Editing a minibinder against an ester cyclase

The target is an ester cyclase from Natrialbaceae, possibly one domain of the full protein.

Target sequence: MSGLETEKELAEEFVLAAFEKDDRRTIRRMLTSDALVYTPNVPGPGLDVDEFESQILDAFHGAFPDLSIAVESLVSEGATVVCRFTMTGTHEGVFRGIEPSGETVLVTGVVELRLTGSGIADVWQTTDSLALLEQIAAYDHENVRGERGS

The site is mostly strands, with a loop and a few helical residues alongside. The binder is an 82-residue helical protein.

Starting binder: SEEKRRKKMRKNIEIFVKYIKLAAKAGDKERTIELVELGLRFFKSKFKKNGELAKEALREFLEELAKDEDLKEIAEKALKLL

The two are predicted to dock like this:
């Protein structure tokens, strides 16, 4: 494993596989067997691959089946690569207890990877969950005008 | 397929335009410019391996923004730079 271009390509591939393509085979191939995923939304000692899939990926792809990613920035230093990206989608499934609203979303996310000779060993992942929840919950059109009790 | 990719492109244009308009209506000029710039970077990055498609996406994005009176000047200025 060498070269800044190769490390950045791996980070981009991982982010697209995880958050756009929902490509679980690629994710598992890129992660080491003991890899851990850290996220502010699930405090604790980190998620293993099964927990990452069930608690993060299933939630996102279940709620937003049309996620689209564009990478904004890739920075590599040593064994660490940071990817900042923009994510768009349409709220078409339950997310954090919120029924599908049909609202479109536009948020920023960041992934930091620690690379080893055998693959990605640590993932630090965050998506702007507050913005996301505000976008799917903040549009209560009945409160604008012409209100109707339901 | 190329039709599917263009449909996704137009969906993303709609999404960016929506949030740019919301910021403009709120009077948040700094956020409005920030989101326009984010949209420009989004389409450049998304289609970086296909320069013709990238230019198409950027033009369609800016033309859509130009339909809004509050965004017309910014959008037309950016269109001249394509």
């Amino acid at each position: 494993m060498s070269g800044l271009e190769t490390e950045k390509e791996l980070a981009e591939e991982f982010v697209l596989a995880a958050f756009e393509k929902d490509d679980r085979r690629t994710i598992r191939r890129m992660l080491t067997s003991d890899a851990l995923v850290y996220t502010p939304n699930v405090p604790g000692p980190g998620l293993d691959v099964d927990e990452f899939e069930s608690q993060i990926l299933d939630a996102f792809h279940g709620a937003f089946p049309d996620l689209s990613i564009a990478v904004e920035s890739l920075v590599s230093e040593g064994a660490t690569v940071v990817c900042r990206f923009t994510m768009t989608g349409t709220h078409e499934g339950v997310f954090r207890g919120i029924e599908p609203s049909g609202e479109t979303v536009l948020v920023t996310g960041v992934v930091e990877l620690r690379l080893t000779g055998s693959g990605i060993a640590d993932v630090w992942q965050t998506t702007d969950s507050l913005a996301l929840l505000e976008q799917i919950a903040a549009y209560d059109h009945e409160n604008v005008r012409g209100e109707r009790g339901s | 397929s190329e039709e599917k990719r263009r449909k996704k492109m137009r969906k993303n244009i709609e999404i960016f335009v929506k949030y740019i308009k919301l910021a403009a209506k709120a009077g948040d000029k700094e956020r409005t410019i920030e989101l326009v710039e984010l949209g420009l970077r989004f389409f450049k990055s998304k289609f970086k391996k296909n320069g013709e498609l990238a230019k198409e996406a950027l033009r369609e994005f800016l033309e859509e923004l130009a339909k809004d009176e509050d965004l017309k000047e910014i959008a037309e200025k950016a269109l001249k730079l394509l």

At the start, binder helix 1 lies against target Ser68, Thr88 and the stretch from Glu103 to Leu106, while helix 2 follows target Ser68 to Glu72. All structures and outcomes here are computed, not measured, so real binding may differ. Each candidate is built on, and compared with, the baseline: the best design so far.

1. What does p.Lys55Ala + p.Leu65Ala do? Result: Predicted affinity falls. Neither helix 3 position has a steady target contact before or after, so the interface offers no explanation. The shorter side chains may support the binder's own fold less well.

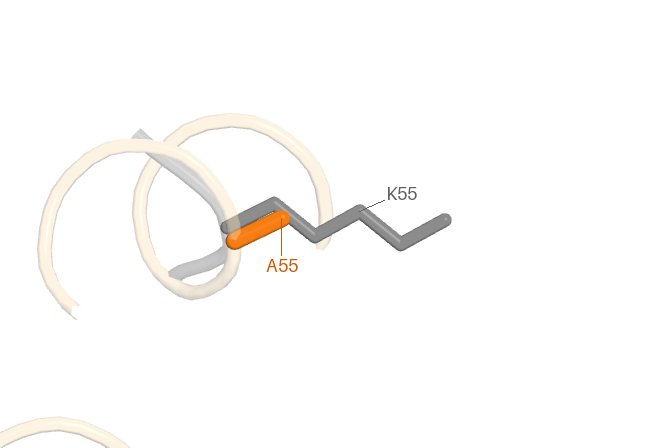
Close-up of p.Lys55Ala, with the old side chain gray and the new one orange; target residues are blue in these views, but none is near enough here. The close-ups each come from a single predicted structure, whose polar contacts are dashed; some don't hold up in repeat predictions, and the text doesn't count them.

2. How does p.Ser45Ala + p.Lys48Glu fare? Result: It is expected to be a much weaker binder. In helix 2, Ala45 lacks the hydroxyl that hydrogen-bonded to the target's Val71 backbone. Reversing the charge at loop position 48 ends a salt bridge with target Glu12, and binder Lys46 also loses its bond to target Ser68. Either edit could be responsible.

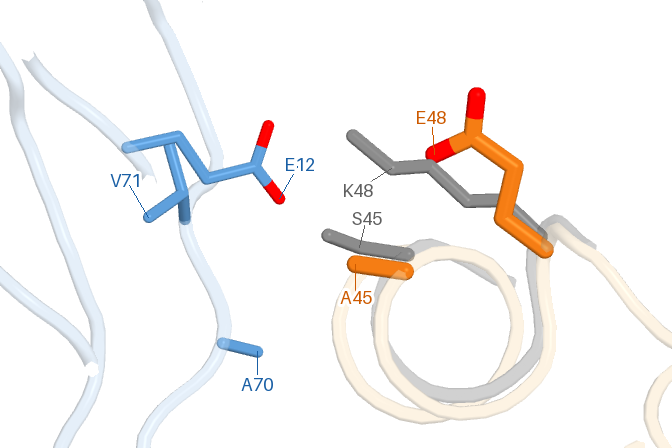
p.Ser45Ala + p.Lys48Glu beside target Glu12, Ala70 and Val71.

3. What follows from p.Lys18Tyr + p.Arg41His + p.Lys46Ile? Result: The candidate scores below the baseline. In helix 1, Tyr18 gives up lysine's salt bridge to target Glu103 and hydrogen bonds to target Thr104. In helix 2, His41 meets target Glu72 with a hydrogen bond instead of a salt bridge, and Ile46 trades polar links to target Glu20, Ser68 and Ile69 for packing against Ala70. Binder Lys8 picks up target Glu20, apparently too little compensation for removing three positive charges from an acidic site.

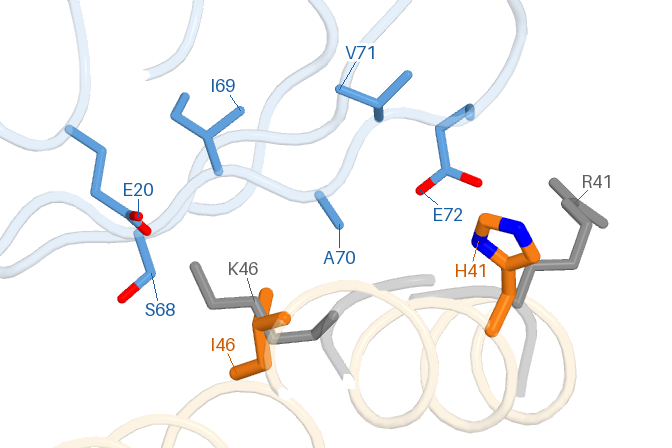
p.Lys46Ile and p.Arg41His with target Glu20 and Ser68 to Glu72.

4. What is the effect of p.Ser45Leu + p.Leu58Pro? Result: Predicted affinity drops. Leu45 cannot hydrogen-bond through its side chain and only grazes target Ala70, Val71 and Glu72. Position 58 stays off the interface, but proline may distort helix 3, so the cause is uncertain.

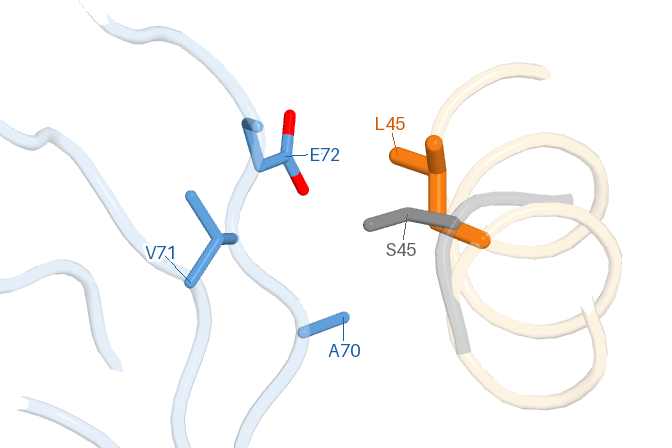
p.Ser45Leu next to target Ala70, Val71 and Glu72.

5. What is the effect of p.Ser45Asn + p.Leu58Gln? Result: Predicted affinity rises, and both edits enter the baseline. Asparagine's amide keeps the bond to the target's Val71 backbone, while Gln58 makes no steady target contact. Binder Phe42 gains packing with target Ile69, Ile15 loses it with target Leu106, and Arg41 is no longer close to the like-charged target Arg84. Less repulsion may help, though neither edit can be credited alone.

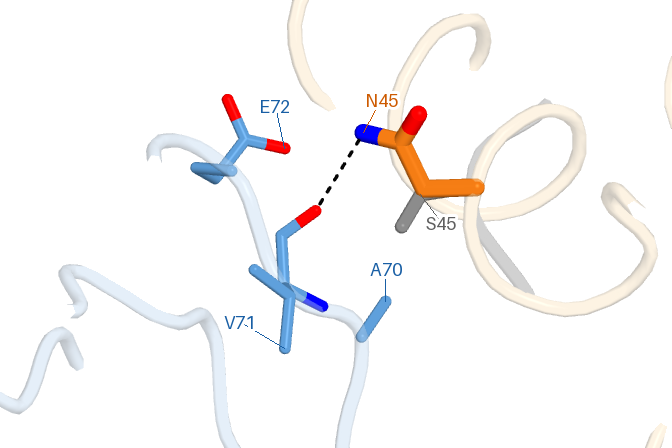
p.Ser45Asn next to target Ala70, Val71 and Glu72.

6. How does p.Tyr19Met + p.Leu38Thr compare? Result: It scores far below the baseline. In helix 1, Tyr19 hydrogen-bonds to the target's Thr104 backbone and rests against Val105, Leu106 and Gln135; methionine offers only packing with Thr104 and Leu106. In helix 2, the smaller Thr38 leaves target Glu72. Binder Lys11 and Asn12 lose bonds to target Thr90 and Thr88 respectively, while new contacts form nearby, suggesting that helix 1 shifts.

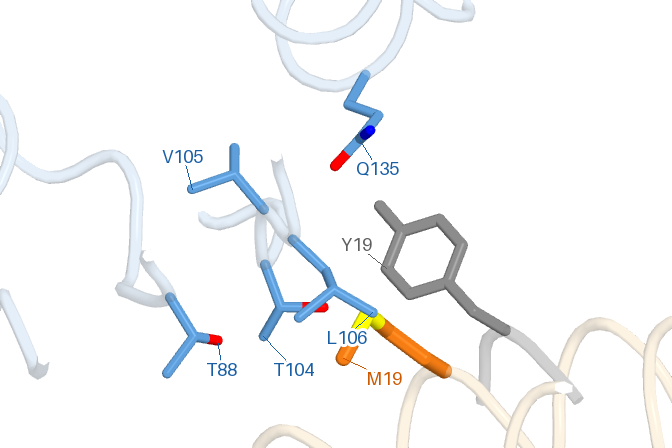
p.Tyr19Met among target Thr88, Thr104, Val105, Leu106 and Gln135.

7. What happens with p.Leu35His + p.Arg41Tyr + p.Lys48Phe? Result: A much weaker binder is expected. His35, in helix 2, sits more closely against target Leu106 than leucine did. However, uncharged Tyr41 and Phe48 forfeit the salt bridges to target Glu72 and Glu12, and hydrogen bonds from binder Asn12 and Lys18 also go. The added packing seems a poor substitute.

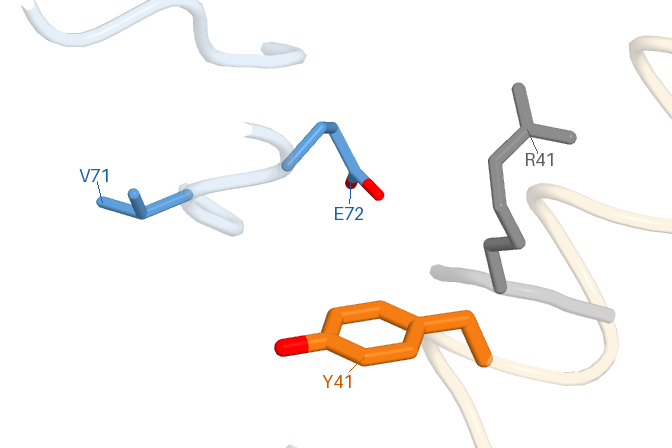
p.Arg41Tyr facing target Val71 and Glu72.

8. What happens with p.Leu40Ile + p.Phe47Tyr + p.Glu60Lys? Result: A stronger binder is expected, and all three edits join the baseline. Positions 40 and 47 in helix 2 and 60 in helix 3 have no steady target contact in either form. Binder Lys46 gains packing with target Ala70, while Phe42 loses it with target Ile69. These small changes do not explain the gain, which may arise within the binder.

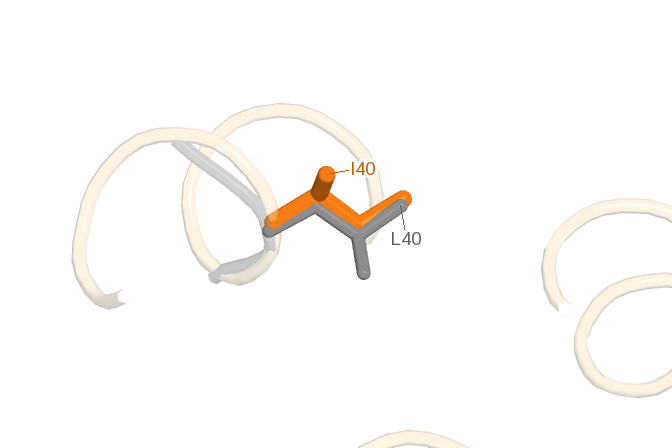
p.Leu40Ile, with no target residue near enough to draw.

9. Where does p.Phe16Trp + p.Leu38Val + p.Arg41Gln land? Result: Predicted affinity falls sharply. Trp16, in helix 1, packs against target Leu106 just as phenylalanine did, and Val38 loses an already faint contact. Neutral Gln41 cannot keep the salt bridge to target Glu72, although binder Asn45 now hydrogen-bonds there. The lost charge plausibly contributes, as may binder Lys18's lost bond to the target's Thr104 backbone.

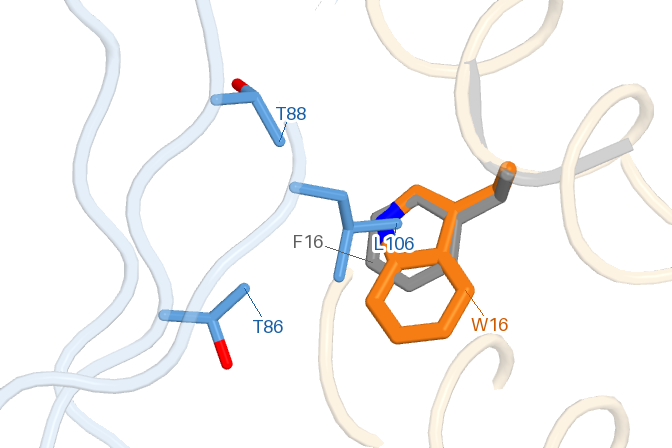
p.Phe16Trp near target Thr86, Thr88 and Leu106.

10. What does p.Asn12Ile + p.Lys46Leu bring? Result: The candidate scores well below the baseline. Binder Asn12, in helix 1, hydrogen-bonds to target Ser68 and Thr88, and Lys46 links to target Glu20, Ser68 and the Ile69 backbone. Both hydrophobic replacements make only glancing contact, probably leaving these polar target groups without good partners.

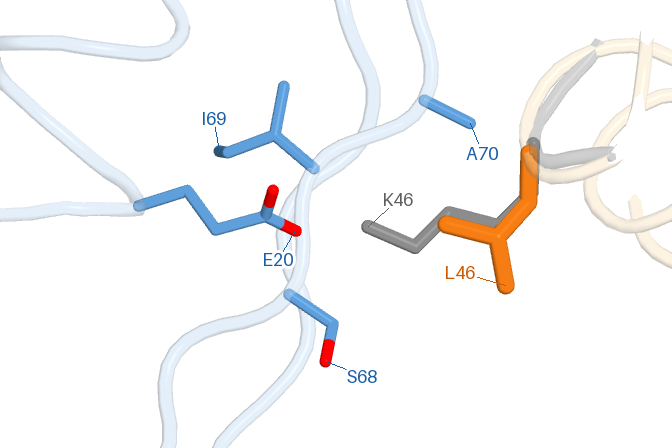
p.Lys46Leu with target Glu20, Ser68, Ile69 and Ala70.

11. How does p.Tyr19Leu + p.Phe42Ile + p.Lys46Arg perform? Result: It is expected to bind far more weakly. The prediction cannot place it reliably, so its contacts are unknown. The edits remove Tyr19's hydroxyl and ring, remove the helix 2 ring covering target Ala70, Thr86 and Thr88, and enlarge the charged group facing target Glu20. Any of these could matter.

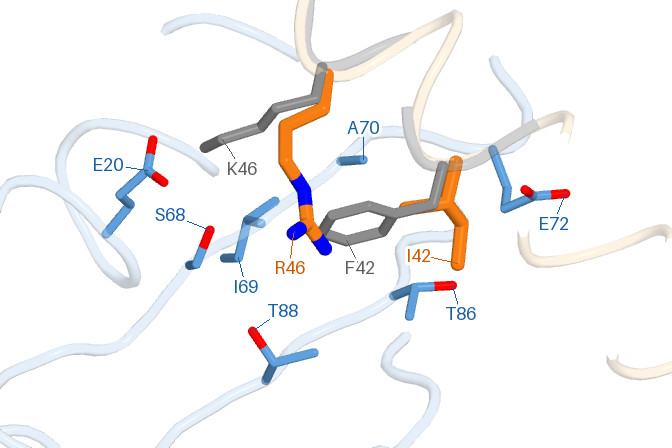
p.Lys46Arg and p.Phe42Ile laid onto the baseline's pose, near target Glu20, Ser68, Ala70, Thr86 and Thr88.

12. What comes of p.Ile15Ala + p.Tyr19Leu? Result: Predicted affinity falls steeply. In helix 1, Ala15 hardly reaches target Thr88 and Thr104, which isoleucine covered. Leu19 touches target Thr104 and Leu106 but makes no backbone bond. Binder Lys18 also loses target Glu103, and Lys11 gains a salt bridge to target Asp66, as though the helix reseats around its smaller side chains.

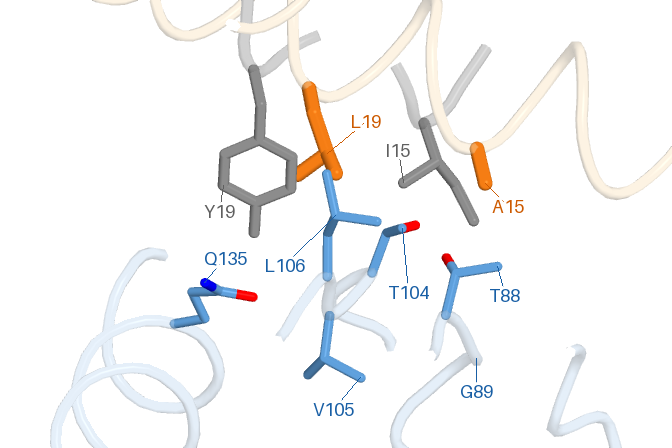
p.Tyr19Leu + p.Ile15Ala with target Thr88, Gly89, Thr104 to Leu106 and Gln135.

13. What does p.Lys11Trp + p.Tyr19Gln + p.Phe42Tyr do? Result: It scores far below the baseline. Trp11, in helix 1, keeps a bond to target Thr90 and adds packing around it, while Tyr42 adds hydrogen bonds to target Ser68 and Thr88. Gln19 bonds to target Gln135 instead of Thr104, and binder Lys18 loses its Thr104 bonds too. Extra contacts apparently do not make up for releasing that strand.

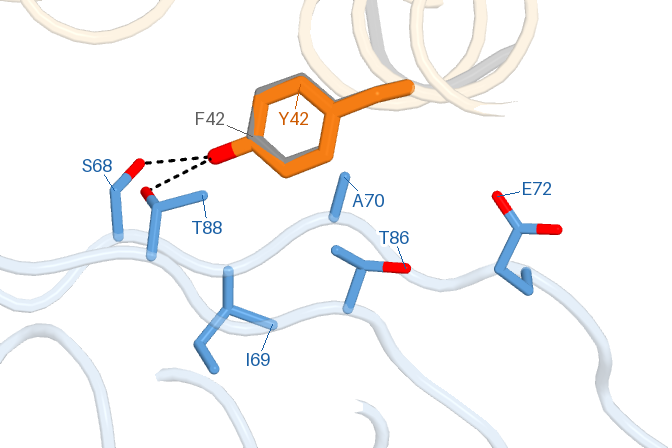
p.Phe42Tyr among target Ser68, Ile69, Ala70, Thr86 and Thr88.

14. How does p.Lys11Thr + p.Tyr19Met fare? Result: The expected binder is much weaker. The shorter Thr11 loses the hydrogen bond to target Thr90, and Met19 retains only packing with target Leu106. Binder Lys18 again lets go of target Thr104, which suggests that Tyr19 helps hold its neighbour in place.

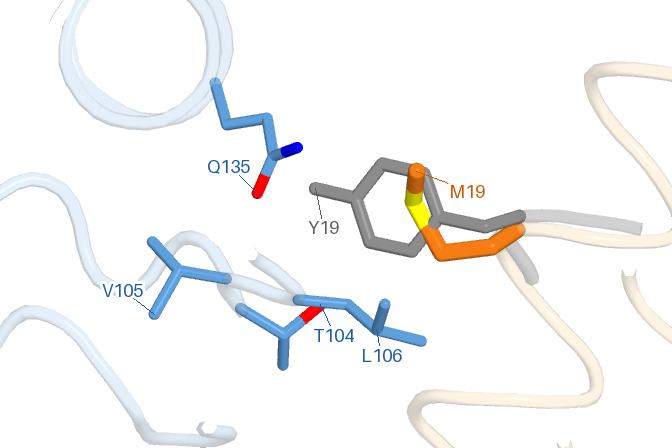
p.Tyr19Met beside target Thr104, Val105, Leu106 and Gln135.

15. What follows from p.Asn12Glu + p.Tyr19Arg + p.Leu38Glu? Result: There is a large fall in predicted affinity. The binder's Glu12 bonds to target Ser68 but not Thr88, and Glu38 makes no steady contact. Arg19 keeps the bond to the target's Thr104 backbone, yet it leaves Val105, and binder Lys18's hydrogen bonds disappear. That bond from position 19 seems insufficient alone, though two added negative charges near an acidic site may also hurt.

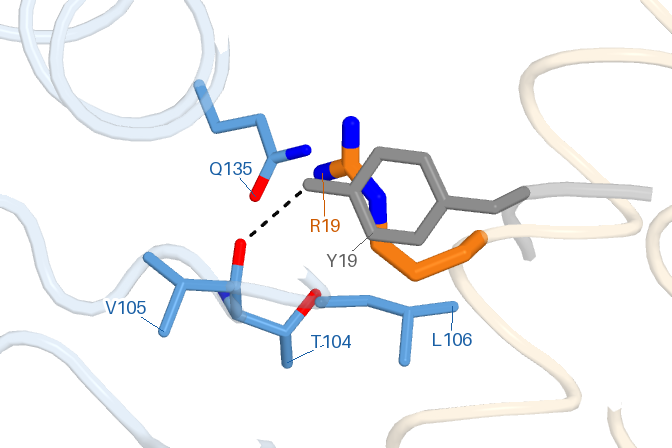
p.Tyr19Arg beside target Thr104, Val105, Leu106 and Gln135.

16. How does p.Phe16Tyr + p.Tyr19Trp + p.Arg41His compare? Result: It scores well below the baseline. No dependable pose emerges, so contacts cannot explain the outcome. Two enlarged side chains may crowd target Leu106, and mostly neutral histidine is a poor charge partner for target Glu72.

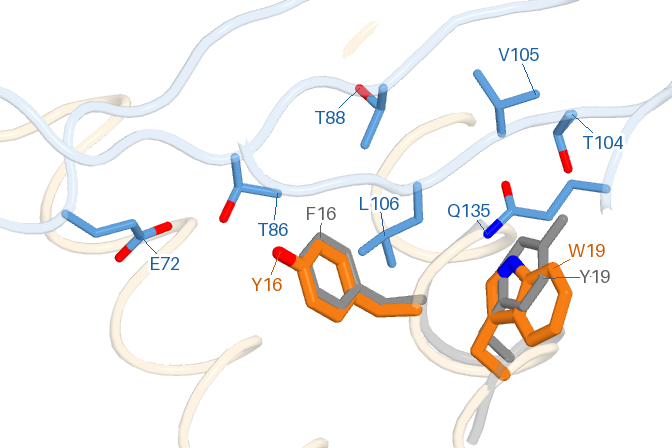
p.Tyr19Trp and p.Phe16Tyr laid onto the baseline's pose, near target Thr86, Thr88, Thr104 to Leu106 and Gln135.

17. What is the effect of p.Tyr19Gln + p.Ala57Gly + p.Glu69Pro? Result: Predicted affinity falls. Gln19 again touches target Leu106 and bonds to Gln135, while both it and binder Lys18 lack hydrogen bonds to target Thr104. Gly57 in helix 3 and Pro69 in helix 4 make no steady target contact, but both can destabilize helices. The drop is smaller than in candidate 13, so Gln19 alone may not account for that earlier loss.

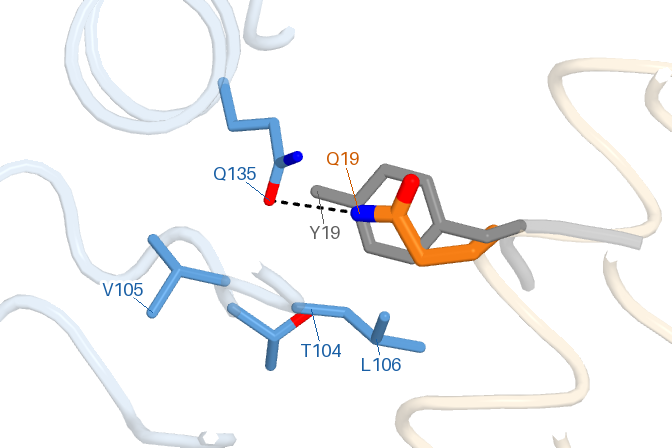
p.Tyr19Gln beside target Thr104, Val105, Leu106 and Gln135.

18. Where does p.Tyr19Ser + p.Arg41His land? Result: It is expected to be a far weaker binder. Serine has a hydroxyl but lacks tyrosine's reach, merely brushing target Leu106, and binder Lys18 loses its bonds to target Thr104. His41 scarcely meets target Glu72, so both interface helices lose polar contacts.

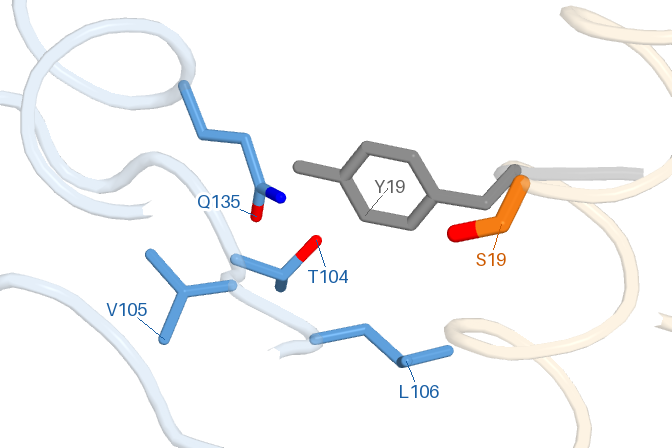
p.Tyr19Ser beside target Thr104, Val105, Leu106 and Gln135.

19. What comes of p.Lys11Asp + p.Tyr19Phe + p.Leu38Phe? Result: Predicted affinity drops sharply. Phe19 preserves the ring's packing but has no hydroxyl for the target's Thr104 backbone. Asp11 loses target Thr90 and puts a negative charge near target Asp66. Phe38 adds packing with target Thr86 and Leu106, while binder Asn45 switches from the target's Val71 backbone to Glu72. The hydroxyl's share of the loss cannot be separated out.

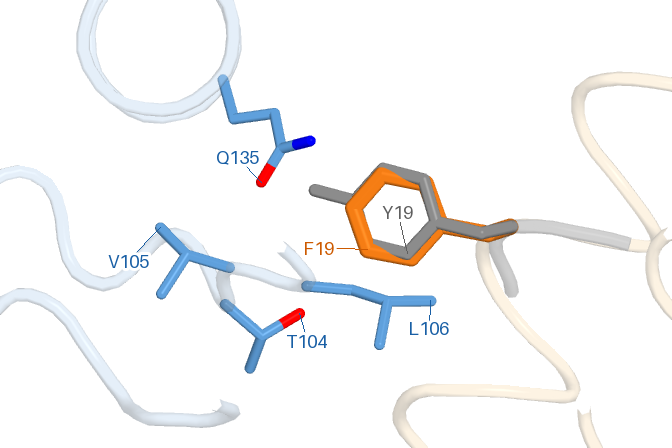
p.Tyr19Phe beside target Thr104, Val105, Leu106 and Gln135.

The best design overall is candidate 8, carrying p.Leu40Ile + p.Ser45Asn + p.Phe47Tyr + p.Leu58Gln + p.Glu60Lys. It scores far above the starting design, with a confidently predicted interface.

Final binder: SEEKRRKKMRKNIEIFVKYIKLAAKAGDKERTIELVELGIRFFKNKYKKNGELAKEAQRKFLEELAKDEDLKEIAEKALKLL

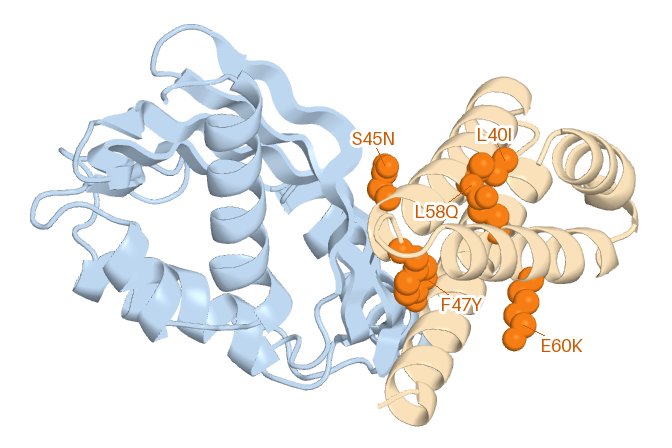
The final complex, with the target pale blue, the binder pale orange and side chains that differ from the start as orange spheres.

What does this target want from a binder? On helix 1, the predictions favor tyrosine at 19, combining ring packing around target Leu106 with a bond to the Thr104 backbone. Every candidate replacing it scores lower, though always with other edits present. They also favor hydrophobic Ile15 and Phe16 over target Thr88, Thr104 and Leu106, with Asn12 bonding to target Ser68 and Thr88, and Lys11 to target Thr90. On helix 2, they favor Phe42 over target Ala70, Thr86 and Thr88, and a small polar residue such as Asn45 at the target's Val71 backbone.

Positive side chains complete the favored pattern: binder Lys18, Arg41, Lys46 and Lys48 pair with target Glu103, Glu72, Glu20 and Glu12 respectively. The predictions discourage removing these charges, adding acidic residues near the site, trading hydrogen bonds for extra packing, and putting proline in helices. Edits away from the interface are worth exploring, since four of the five retained ones have no steady target contact.